The target is a NIPSNAP domain-containing protein from Pseudomonadota.

Target sequence: MKNIIEIRSYQLKPGTGSEFHQLLHEKSLPLLATAGIDVVLATASLQTPDTYMLVRAYQSVLHCEQSQQAFYASDAWQNGPRAAILACIASCNTMVLAADATLIKSLRHHP

Starting antibody Fv, with VH and VL each numbered sequentially: VH: QVQLVQSGAEVKKPGASVKVSCKAFGYSFTNYSIHWVRQAPGQGLEWVGWILMGVGKTNYAQKFQGRVTMTRDTSISTAYMELSRLRSDDTAVYYCARYAYFDLGDQIWGQGTMVTVSS VL: DIQMTQSPSSVSASVGDRVTIACRASESILFLVNWYQQRPGKAPQLLIYAADELNSGVPSRFSGSGSGTDFTLTINSLQPEDFATYYCQQIYTKHYTFGGGTKLEIK

Predicted structure:
């Protein structure tokens, strides 16, 4: 049962939003899925493609930390999209919130 | 408030080992990596390796493979670097530094630990 | 591993001058370069990350540029407190290699 969400907001380097979106969806999300990480939402801000949100769901804060460290340490990530993804990022902010199945379902089915 | 505090200076003989500690204050330890960087007197910065504090995975510069071991104790928010079979050219200040995974501007450095290897 | 070559190894300049320090990577590293300032007896401090992002609290007279293999750190209107050694670092690979350093001396 998933009881938390991690919300990550990216500020991207100017003009890199479309590239970041493509890299994330074509390279990162398939790797995350293979690693068993539940990506609930991954989308650009309606105001600009250079501001981007990623939402993932986890069982607990500990599960979030351990799963992400294992994924970002993996050879698949390190030798795959890491460099290209990082090259798009100016900054990011992360928040972990309590969640339930209703909240996660609503975010997953956003317009 | 956020800081890394390192153990005190060490004097060692060639062939010995040294273990330097790096204690984190004021933040969650498991969401960052700890890097170790050394600087011999009058010389430049040299990257030694990193450890991922949550899962304990390490990566070392080739020069140090087989002589360096990085560990952590998450219960006391402390990272360690041990260097074995010391020689005089290992004399250096050893720094620990915290790197964030994605927010690349989020870095904190320890004060450094002087390790002197003399015969 | 990727080699990072800094030039010059040292430079002397006057207060008010514009100083440019170069760093060349042995292969393309996109934008994945950090720049550090180190004052004598102190730990390094991050000035610029990701080639051109100015770190919080760093004066606007510092700037970074470049991509691929060639990177520069520029100090506009040099101040007395800028006396230090400057390092680039690549973070493209998992081995975070430093350049050899550039010592900046103020006349």
């Amino acid at each position: 049962m998933k009881n938390i969400i991690e919300i990550r907001s990216y500020q991207l380097k100017p003009g890199t939003g479309s590239e970041f979106h493509q890299l994330l969806h074509e390279k990162s999300l398939p790797l995350l899925a293979t690693a068993g990480i539940d990506v609930v939402l991954a989308t650009a801000s309606l105001q600009t493609p250079d501001t981007y949100m990623l939402v993932r769901a986890y069982q607990s804060v500990l599960h979030c930390e351990q799963s992400q460290q294992a994924f970002y340490a993996s050879d698949a990530w390190q030798n795959g999209p890491r460099a290209a993804i990082l090259a798009c990022i100016a900054s990011c902010n992360t928040m972990v919130l309590a969640a339930d199945a209703t909240l996660i379902k609503s975010l997953r089915h956003h317009p | 408030q956020v800081q890394l505090v390192q153990s005190g200076a060490e004097v060692k003989k060639p062939g010995a080992s040294v273990k330097v500690s790096c204690k984190a204050f004021g933040y969650s330890f498991t969401n960052y990596s700890i890097h170790w960087v050394r600087q011999a007197p009058g010389q430049g910065l040299e990257w030694v390796g990193w450890i991922l504090m949550g899962v304990g995975k390490t990566n070392y510069a080739q020069k140090f493979q087989g002589r360096v071991t990085m560990t952590r104790d998450t219960s006391i928010s402390t990272a360690y670097m041990e260097l074995s079979r010391l020689r005089s050219d290992d004399t250096a200040v050893y720094y620990c530094a915290r790197y964030a995974y994605f927010d690349l501007g989020d870095q904190i450095w320890g004060q450094g630990t002087m390790v002197t290897v003399s015969s | 591993d990727i080699q990072m070559t800094q030039s010059p190894s040292s430079v002397s300049a006057s207060v008010g001058d514009r100083v440019t320090i170069a760093c060349r990577a042995s292969e393309s590293i996109l934008f994945l370069v950090n720049w550090y300032q180190q004052r004598p007896g102190k730990a390094p401090q991050l000035l610029i990350y990701a080639a051109d992002e100015l770190n919080s609290g760093v004066p606007s007279r510092f700037s970074g540029s470049g991509s691929g293999t060639d990177f520069t750190l520029t100090i506009n209107s040099l101040q007395p407190e800028d006396f230090a050694t400057y390092y680039c670092q690549q973070i493209y690979t998992k081995h975070y290699t430093f350049g050899g350093g550039t010592k900046l001396e103020i006349k």

All structures and effects on binding described here are computed predictions, not measurements.

## VL Y92Q

VL Y92, in CDR-L3, hydrogen-bonds through its backbone to target R82 and rests against target A83. The model suggests that Y92Q leaves affinity for the target about where it was. Glutamine keeps these contacts and appears to be an adequate substitute for the ring. The starting sequence remains the working design, the one on which the next mutant is built.

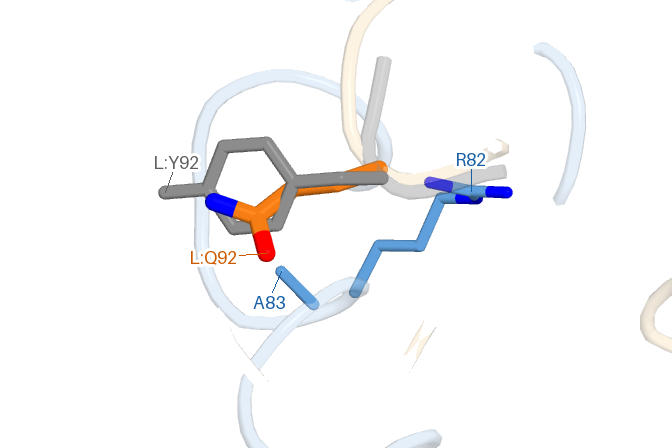
VL Y92Q beside target R82 and A83, with the old side chain in gray, the new one in orange and target residues in blue. In every panel, a dashed line is a polar contact in that particular model; the discussion ignores those that don't recur across predictions.

## VH V55I

VH V55, in CDR-H2, lies against target Q69 and makes a backbone hydrogen bond to it. In silico, V55I should not appreciably alter affinity. Isoleucine preserves those interactions and also reaches target A70, but the extra methyl group probably buries too little surface to matter. Valine stays.

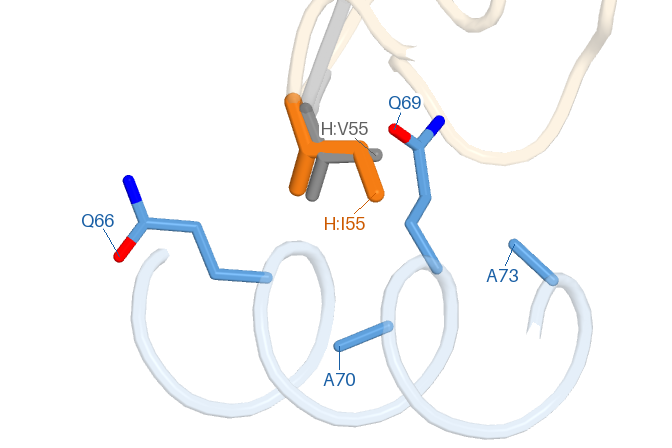
VH V55I with target Q66, Q69, A70 and A73.

## VL Y92L

This mutation puts leucine in place of the tyrosine that contacts target R82 and A83. The Y92L mutant's predicted affinity decreases. The backbone bond to R82 survives, but packing against A83 is lost. That loss may explain the decline, although VH contacts also shift. The working design keeps tyrosine.

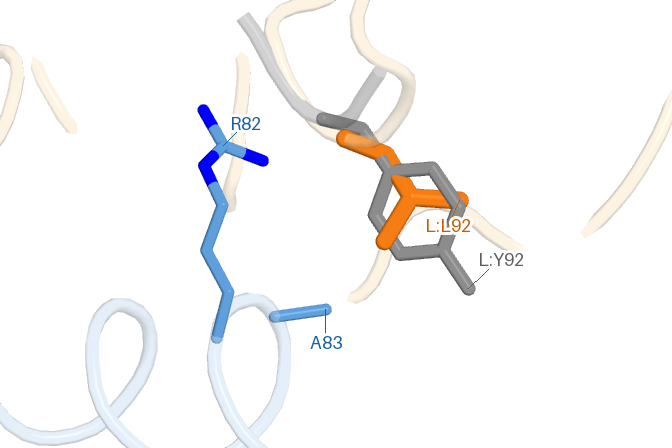
VL Y92L with target R82 and A83.

## VL A50W

VL A50, in CDR-L2, makes a backbone hydrogen bond to target K13. The model suggests that A50W leaves affinity far lower than before. The mutant cannot be placed reliably on the target, so its contacts are unknown. A space that suits a methyl group plausibly has no room for an indole ring. Alanine stays.

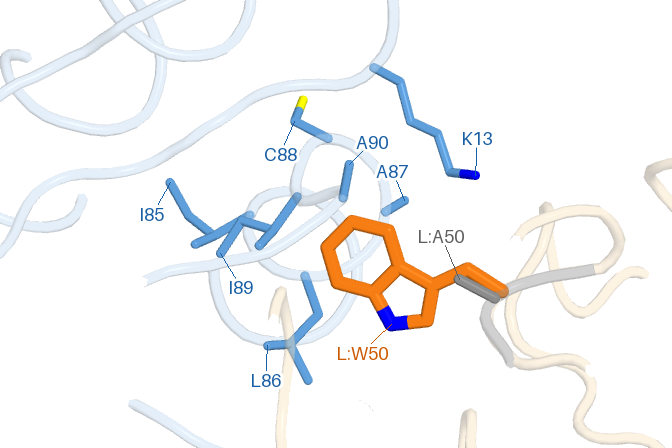
VL A50W laid onto the working design's pose, near target K13 and I85 through A90.

## VL E53Q

VL E53, in CDR-L2, forms a salt bridge with target K13 and touches target A90. In silico, E53Q should raise affinity. Glutamine keeps the A90 contact and gives up the salt bridge. Elsewhere, VH Y101 gains hydrogen bonds to target R8 and Q68 and takes over the packing against R8 from VH F102. This rearrangement may be responsible, since the local contacts do not explain the gain. E53Q joins the working design.

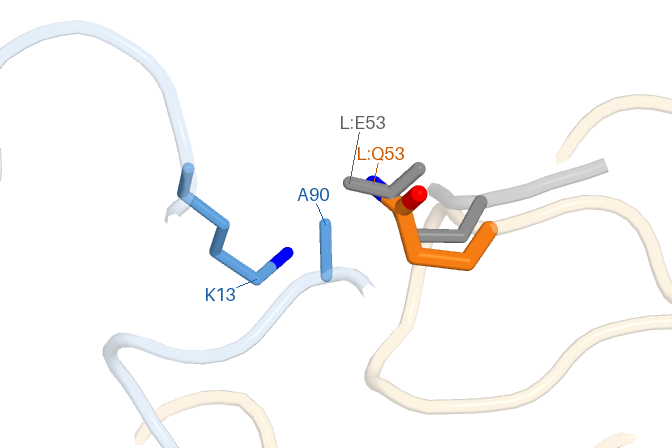
VL E53Q with target K13 and A90.

## VL L32I

VL L32, in CDR-L1, sits against A83 and L86 on a target helix. The L32I mutant's predicted affinity falls sharply, and no dependable binding pose emerges. Isoleucine is the same size as leucine but branches closer to the backbone, so the likely problem is shape. Leucine is retained.

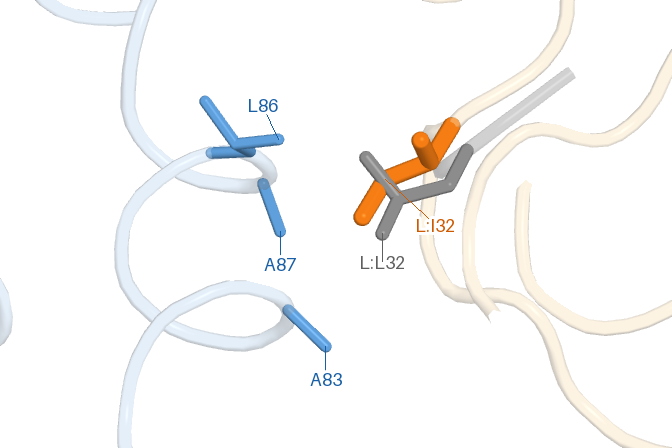
VL L32I with target A83, L86 and A87.

## VL Y92W

Here tryptophan replaces the tyrosine next to target R82 and A83. The model suggests that Y92W leaves affinity much lower than before. Tryptophan keeps the same contacts, while VL L30 loses target A83 and VL L32 gains target A87. The larger ring may crowd CDR-L1, though these shifts hardly account for so large a drop. The mutation is set aside.

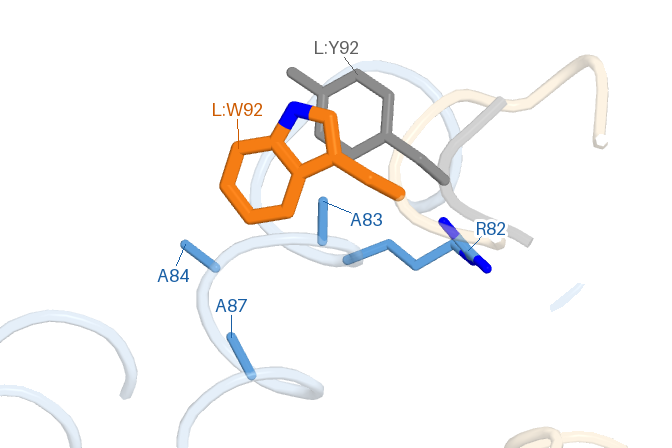
VL Y92W with target R82, A83, A84 and A87.

## VL F31N

In the working design, VL F31 of CDR-L1 leans on target K13 and A87. In silico, F31N should raise affinity. Asparagine lets go of K13, stays against A87 and adds a hydrogen bond to the A87 backbone. Carbonyls at the end of a helix often lack a partner within it, which may be why an amide suits this spot. F31N is carried forward.

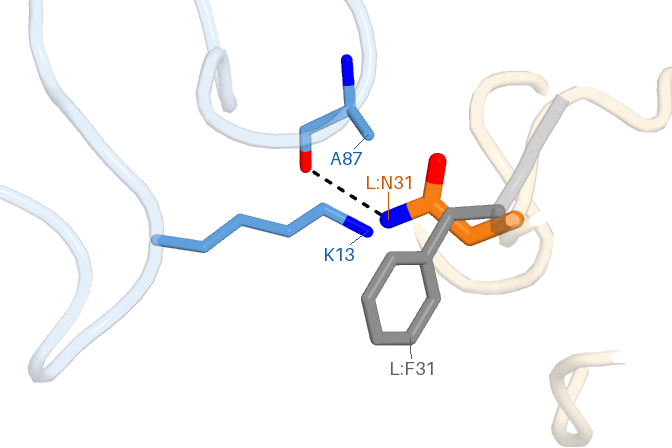
VL F31N with target K13 and A87.

## VH L104D

VH L104, in CDR-H3, makes a hydrophobic contact with target I89. The L104D mutant's computed affinity decreases greatly. Aspartate loses I89 and only grazes target C92, and VH V55 no longer packs against target Q69. Placing a charge beside a nonpolar side chain probably costs hydration with little in return. Leucine stays.

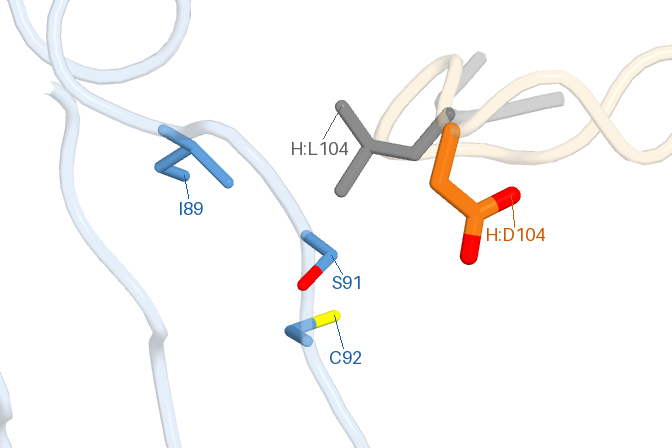
VH L104D with target I89, S91 and C92.

## VH N31T

VH N31, in CDR-H1, rests against target E65. The model suggests that N31T leaves affinity higher than before. Threonine hydrogen-bonds to E65 through its hydroxyl, and to target E65 and Q69 through its backbone. These bonds may contribute, but the loop may also simply sit better without asparagine. N31T enters the working design.

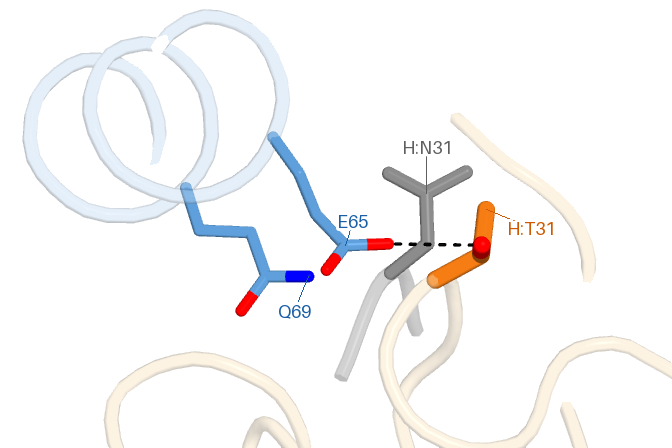
VH N31T with target E65 and Q69.

## VL L32T

Threonine now replaces the leucine that covers target A83 and L86. In silico, L32T should lower affinity. The shorter, more polar side chain loses L86 and scarcely reaches A83, and new salt bridges elsewhere do not compensate. Together with L32I, this suggests that the patch needs leucine's reach and shape. The working design is unchanged.

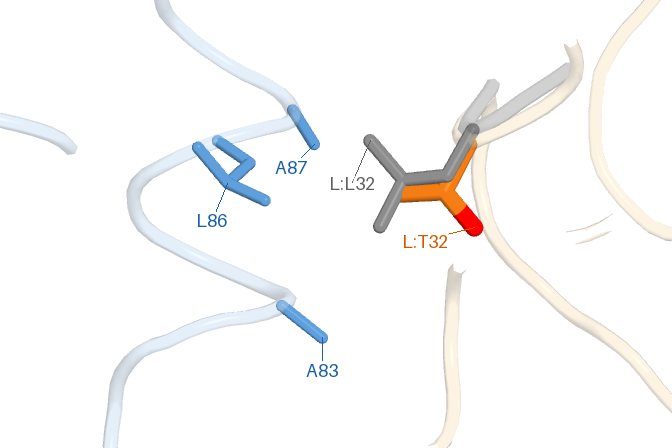
VL L32T with target A83, L86 and A87.

## VH K57H

VH K57, in CDR-H2, lies against target A73 and hydrogen-bonds to its backbone. The K57H mutant's predicted affinity is roughly maintained. Histidine touches target A70 instead, while VL K94 gains a salt bridge with target D75. The gains and losses may cancel, and lysine is kept.

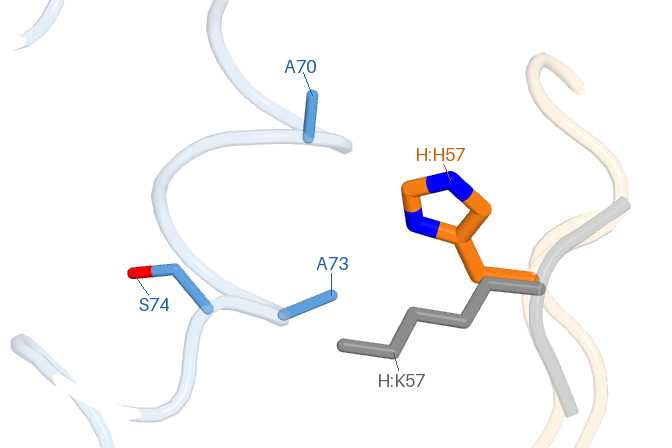
VH K57H with target A70, A73 and S74.

## VH T31K

VH T31 hydrogen-bonds to target E65 and Q69. The model suggests that T31K leaves affinity essentially where it was. Lysine only packs against E65, while VH D103 gains a salt bridge with target R82. Either that bridge compensates or threonine's hydrogen bonds matter less than they seem to. Threonine stays.

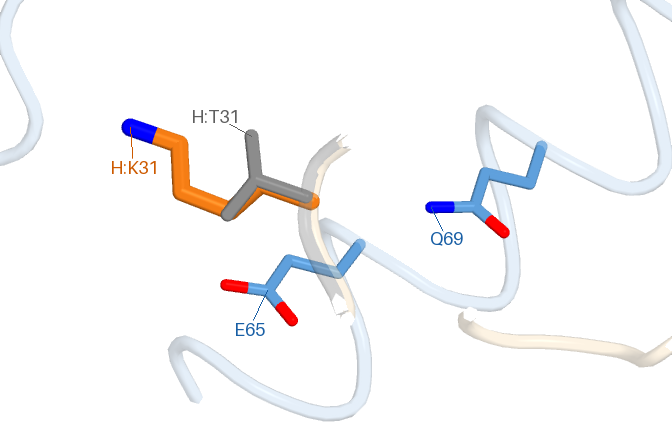
VH T31K with target E65 and Q69.

## VH Y101W

VH Y101, in CDR-H3, now packs against target R8 and Y72. In silico, Y101W should make little difference to affinity. Tryptophan keeps Y72 and trades R8 for target Q68 and Q69, apparently exchanging one surface for another of similar value. The mutation is not adopted.

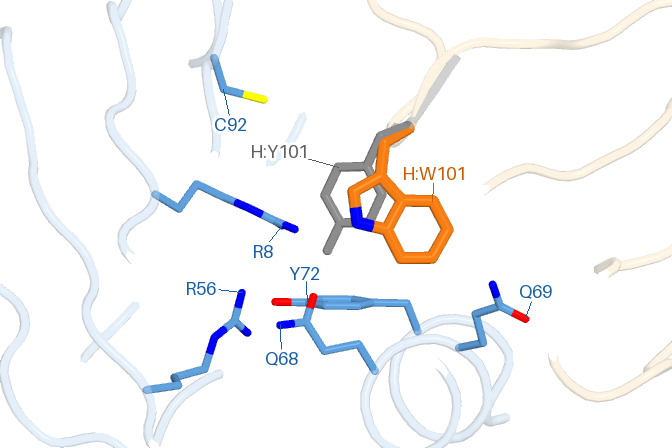
VH Y101W with target residues including R8, Q68, Q69 and Y72.

## VL Y49Q

VL Y49, a framework residue just before CDR-L2, hydrogen-bonds to the backbone of target A90. The Y49Q mutant's predicted affinity decreases. Glutamine makes no consistent contact with the target. Elsewhere, VH T31 loses its backbone bonds to target E65 and Q69, while VH D103 gains a salt bridge with target R82. Glutamine can form hydrogen bonds too, but it is probably too short to reach the target strand as tyrosine's hydroxyl does. The working design keeps tyrosine.

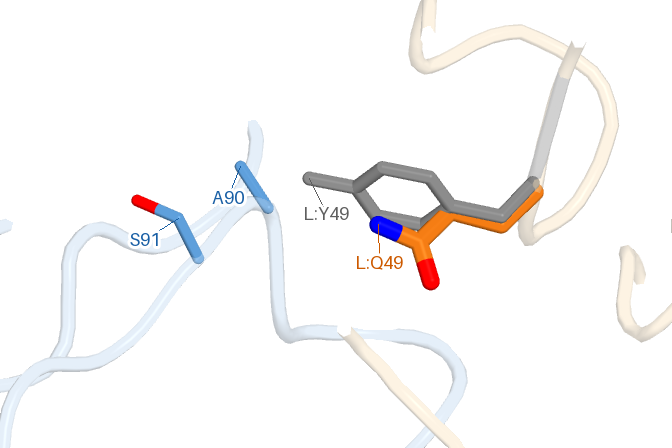
VL Y49Q with target A90 and S91.

## VH L52Y, G54A and Y101E with VL Q53E

This mutant combines four mutations. In CDR-H2, VH L52 touches target Q69 and VH G54 makes a backbone hydrogen bond to it. VH Y101 lies against target R8 and Y72, and VL Q53, which returns to its starting glutamate, contacts target A90. The model suggests that the combination leaves affinity higher than before.

VH Y52 spreads across target Q69, Y72 and A73 and hydrogen-bonds to target Q78. VH A54 keeps the backbone bond and adds packing against Q69. VH E101 stays on Y72, hydrogen-bonds to target W77 and forms a salt bridge with target R82, while VL E53 regains its bridge to target K13. CDR-H1 also adjusts: VH S28 and Y32 gain hydrogen bonds to target E65 and Q69, respectively, as VH T31 loses its bonds to E65 and VH T30 its bond to Q69.

Fuller coverage of the helical surface and better charge pairing are both plausible causes, but no single mutation can be credited. All four are carried forward.

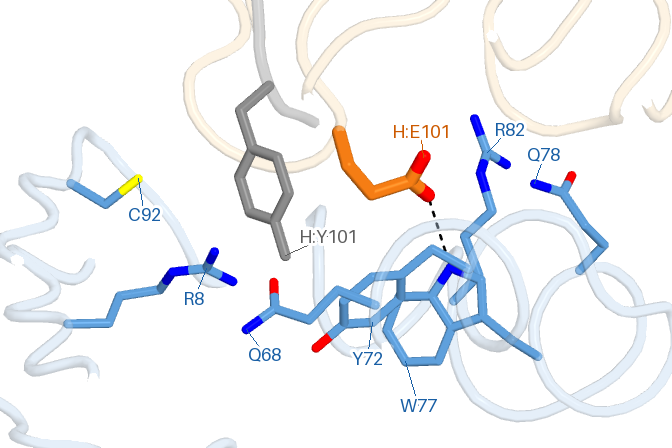
VH Y101E with target residues including R8, Y72, W77 and R82.

## VH S28R, T31H and A54H with VL A50Q

VH S28 hydrogen-bonds to target E65, and VH T31 rests against the same residue. VH A54 contacts target Q69, and the backbone of VL A50 bonds to target K13. In silico, these four mutations together should lower affinity.

VH R28 forms a salt bridge with E65, VH H31 still touches E65, and VH H54 keeps Q69 while reaching target Q66. VL Q50 trades the K13 bond for packing and hydrogen-bonds to the backbone of target L86 and I89, while VL L32 loses target A87. Given the A50W result, crowding at VL 50 is a reasonable suspect, but this mutant does not isolate it. None of the four is kept.

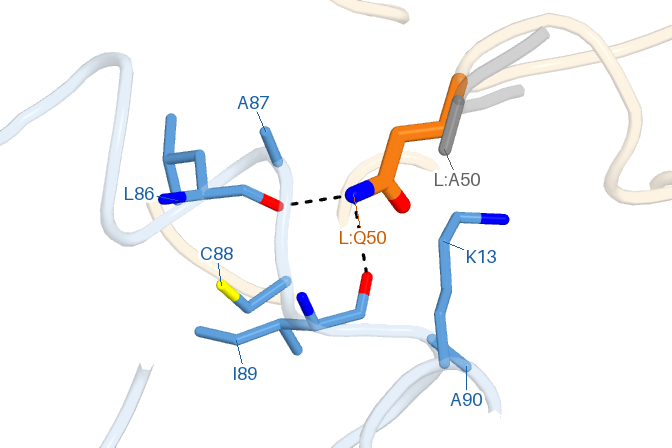
VL A50Q with target K13 and L86 through A90.

## VH S28R

This time only the serine that hydrogen-bonds to target E65 is changed. The S28R mutant's computed affinity stays about the same. Arginine replaces the hydrogen bond with a salt bridge, whose benefit may be offset by the cost of ordering a long, well-hydrated side chain. The previous mutant's decline therefore probably involves its other mutations. Serine stays.

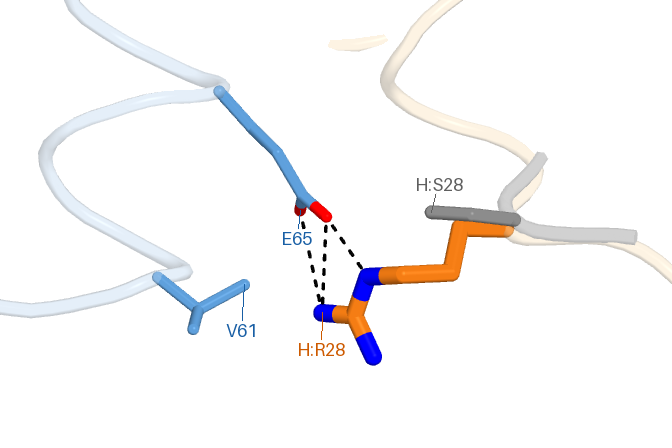
VH S28R with target V61 and E65.

## The resulting design

The best design overall carries VH N31T, L52Y, G54A and Y101E together with VL F31N, with VL 53 back at glutamate. Its predicted affinity is far higher than that of the starting Fv, and its interface is modelled with confidence.

Final sequence: VH: QVQLVQSGAEVKKPGASVKVSCKAFGYSFTTYSIHWVRQAPGQGLEWVGWIYMAVGKTNYAQKFQGRVTMTRDTSISTAYMELSRLRSDDTAVYYCARYAEFDLGDQIWGQGTMVTVSS VL: DIQMTQSPSSVSASVGDRVTIACRASESILNLVNWYQQRPGKAPQLLIYAADELNSGVPSRFSGSGSGTDFTLTINSLQPEDFATYYCQQIYTKHYTFGGGTKLEIK

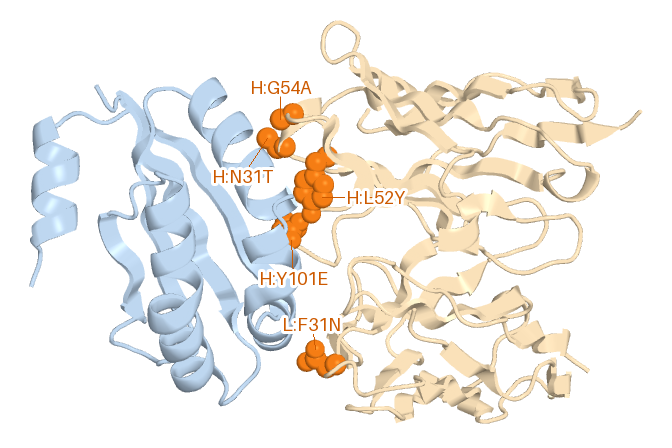
The whole final complex, with the target in pale blue, the binder in pale orange and side chains that differ from the start as orange spheres.

## What this target wants from a binder

The predictions favor a hydrophobic center surrounded by polar partners. The aromatic ring of VH F102 lies among target R8, Y10, Y72, W77, L86 and I89, although no mutant tests it. Leucines at VL 30 and 32 cover the helix around target A83 and A87, and VL 32 prefers leucine to either beta-branched replacement tried.

Around that center, the favored design places acidic residues opposite the target's basic ones: VH E101 at target R82, and VL D52 and E53 at target K13. The VL E53 bridge seems dispensable, since glutamine does better when tested alone. A small amide at VL 31 and tyrosine at VL 49 supply hydrogen bonds to the target backbone. Tyrosine at VH 52 and alanine at VH 54 cover target Q69, though they and VH E101 are supported only as part of a group. Near target E65, threonine or lysine suits VH 31, and beside target A83, tyrosine or glutamine suits VL 92.

The predictions argue against bulk at VL 50, an acid at VH 104, leucine or tryptophan at VL 92, and glutamine at VL 49. The single mutations tried at VH 28, 55 and 57 change little, and an added contact or salt bridge is not in itself a sign of higher predicted affinity.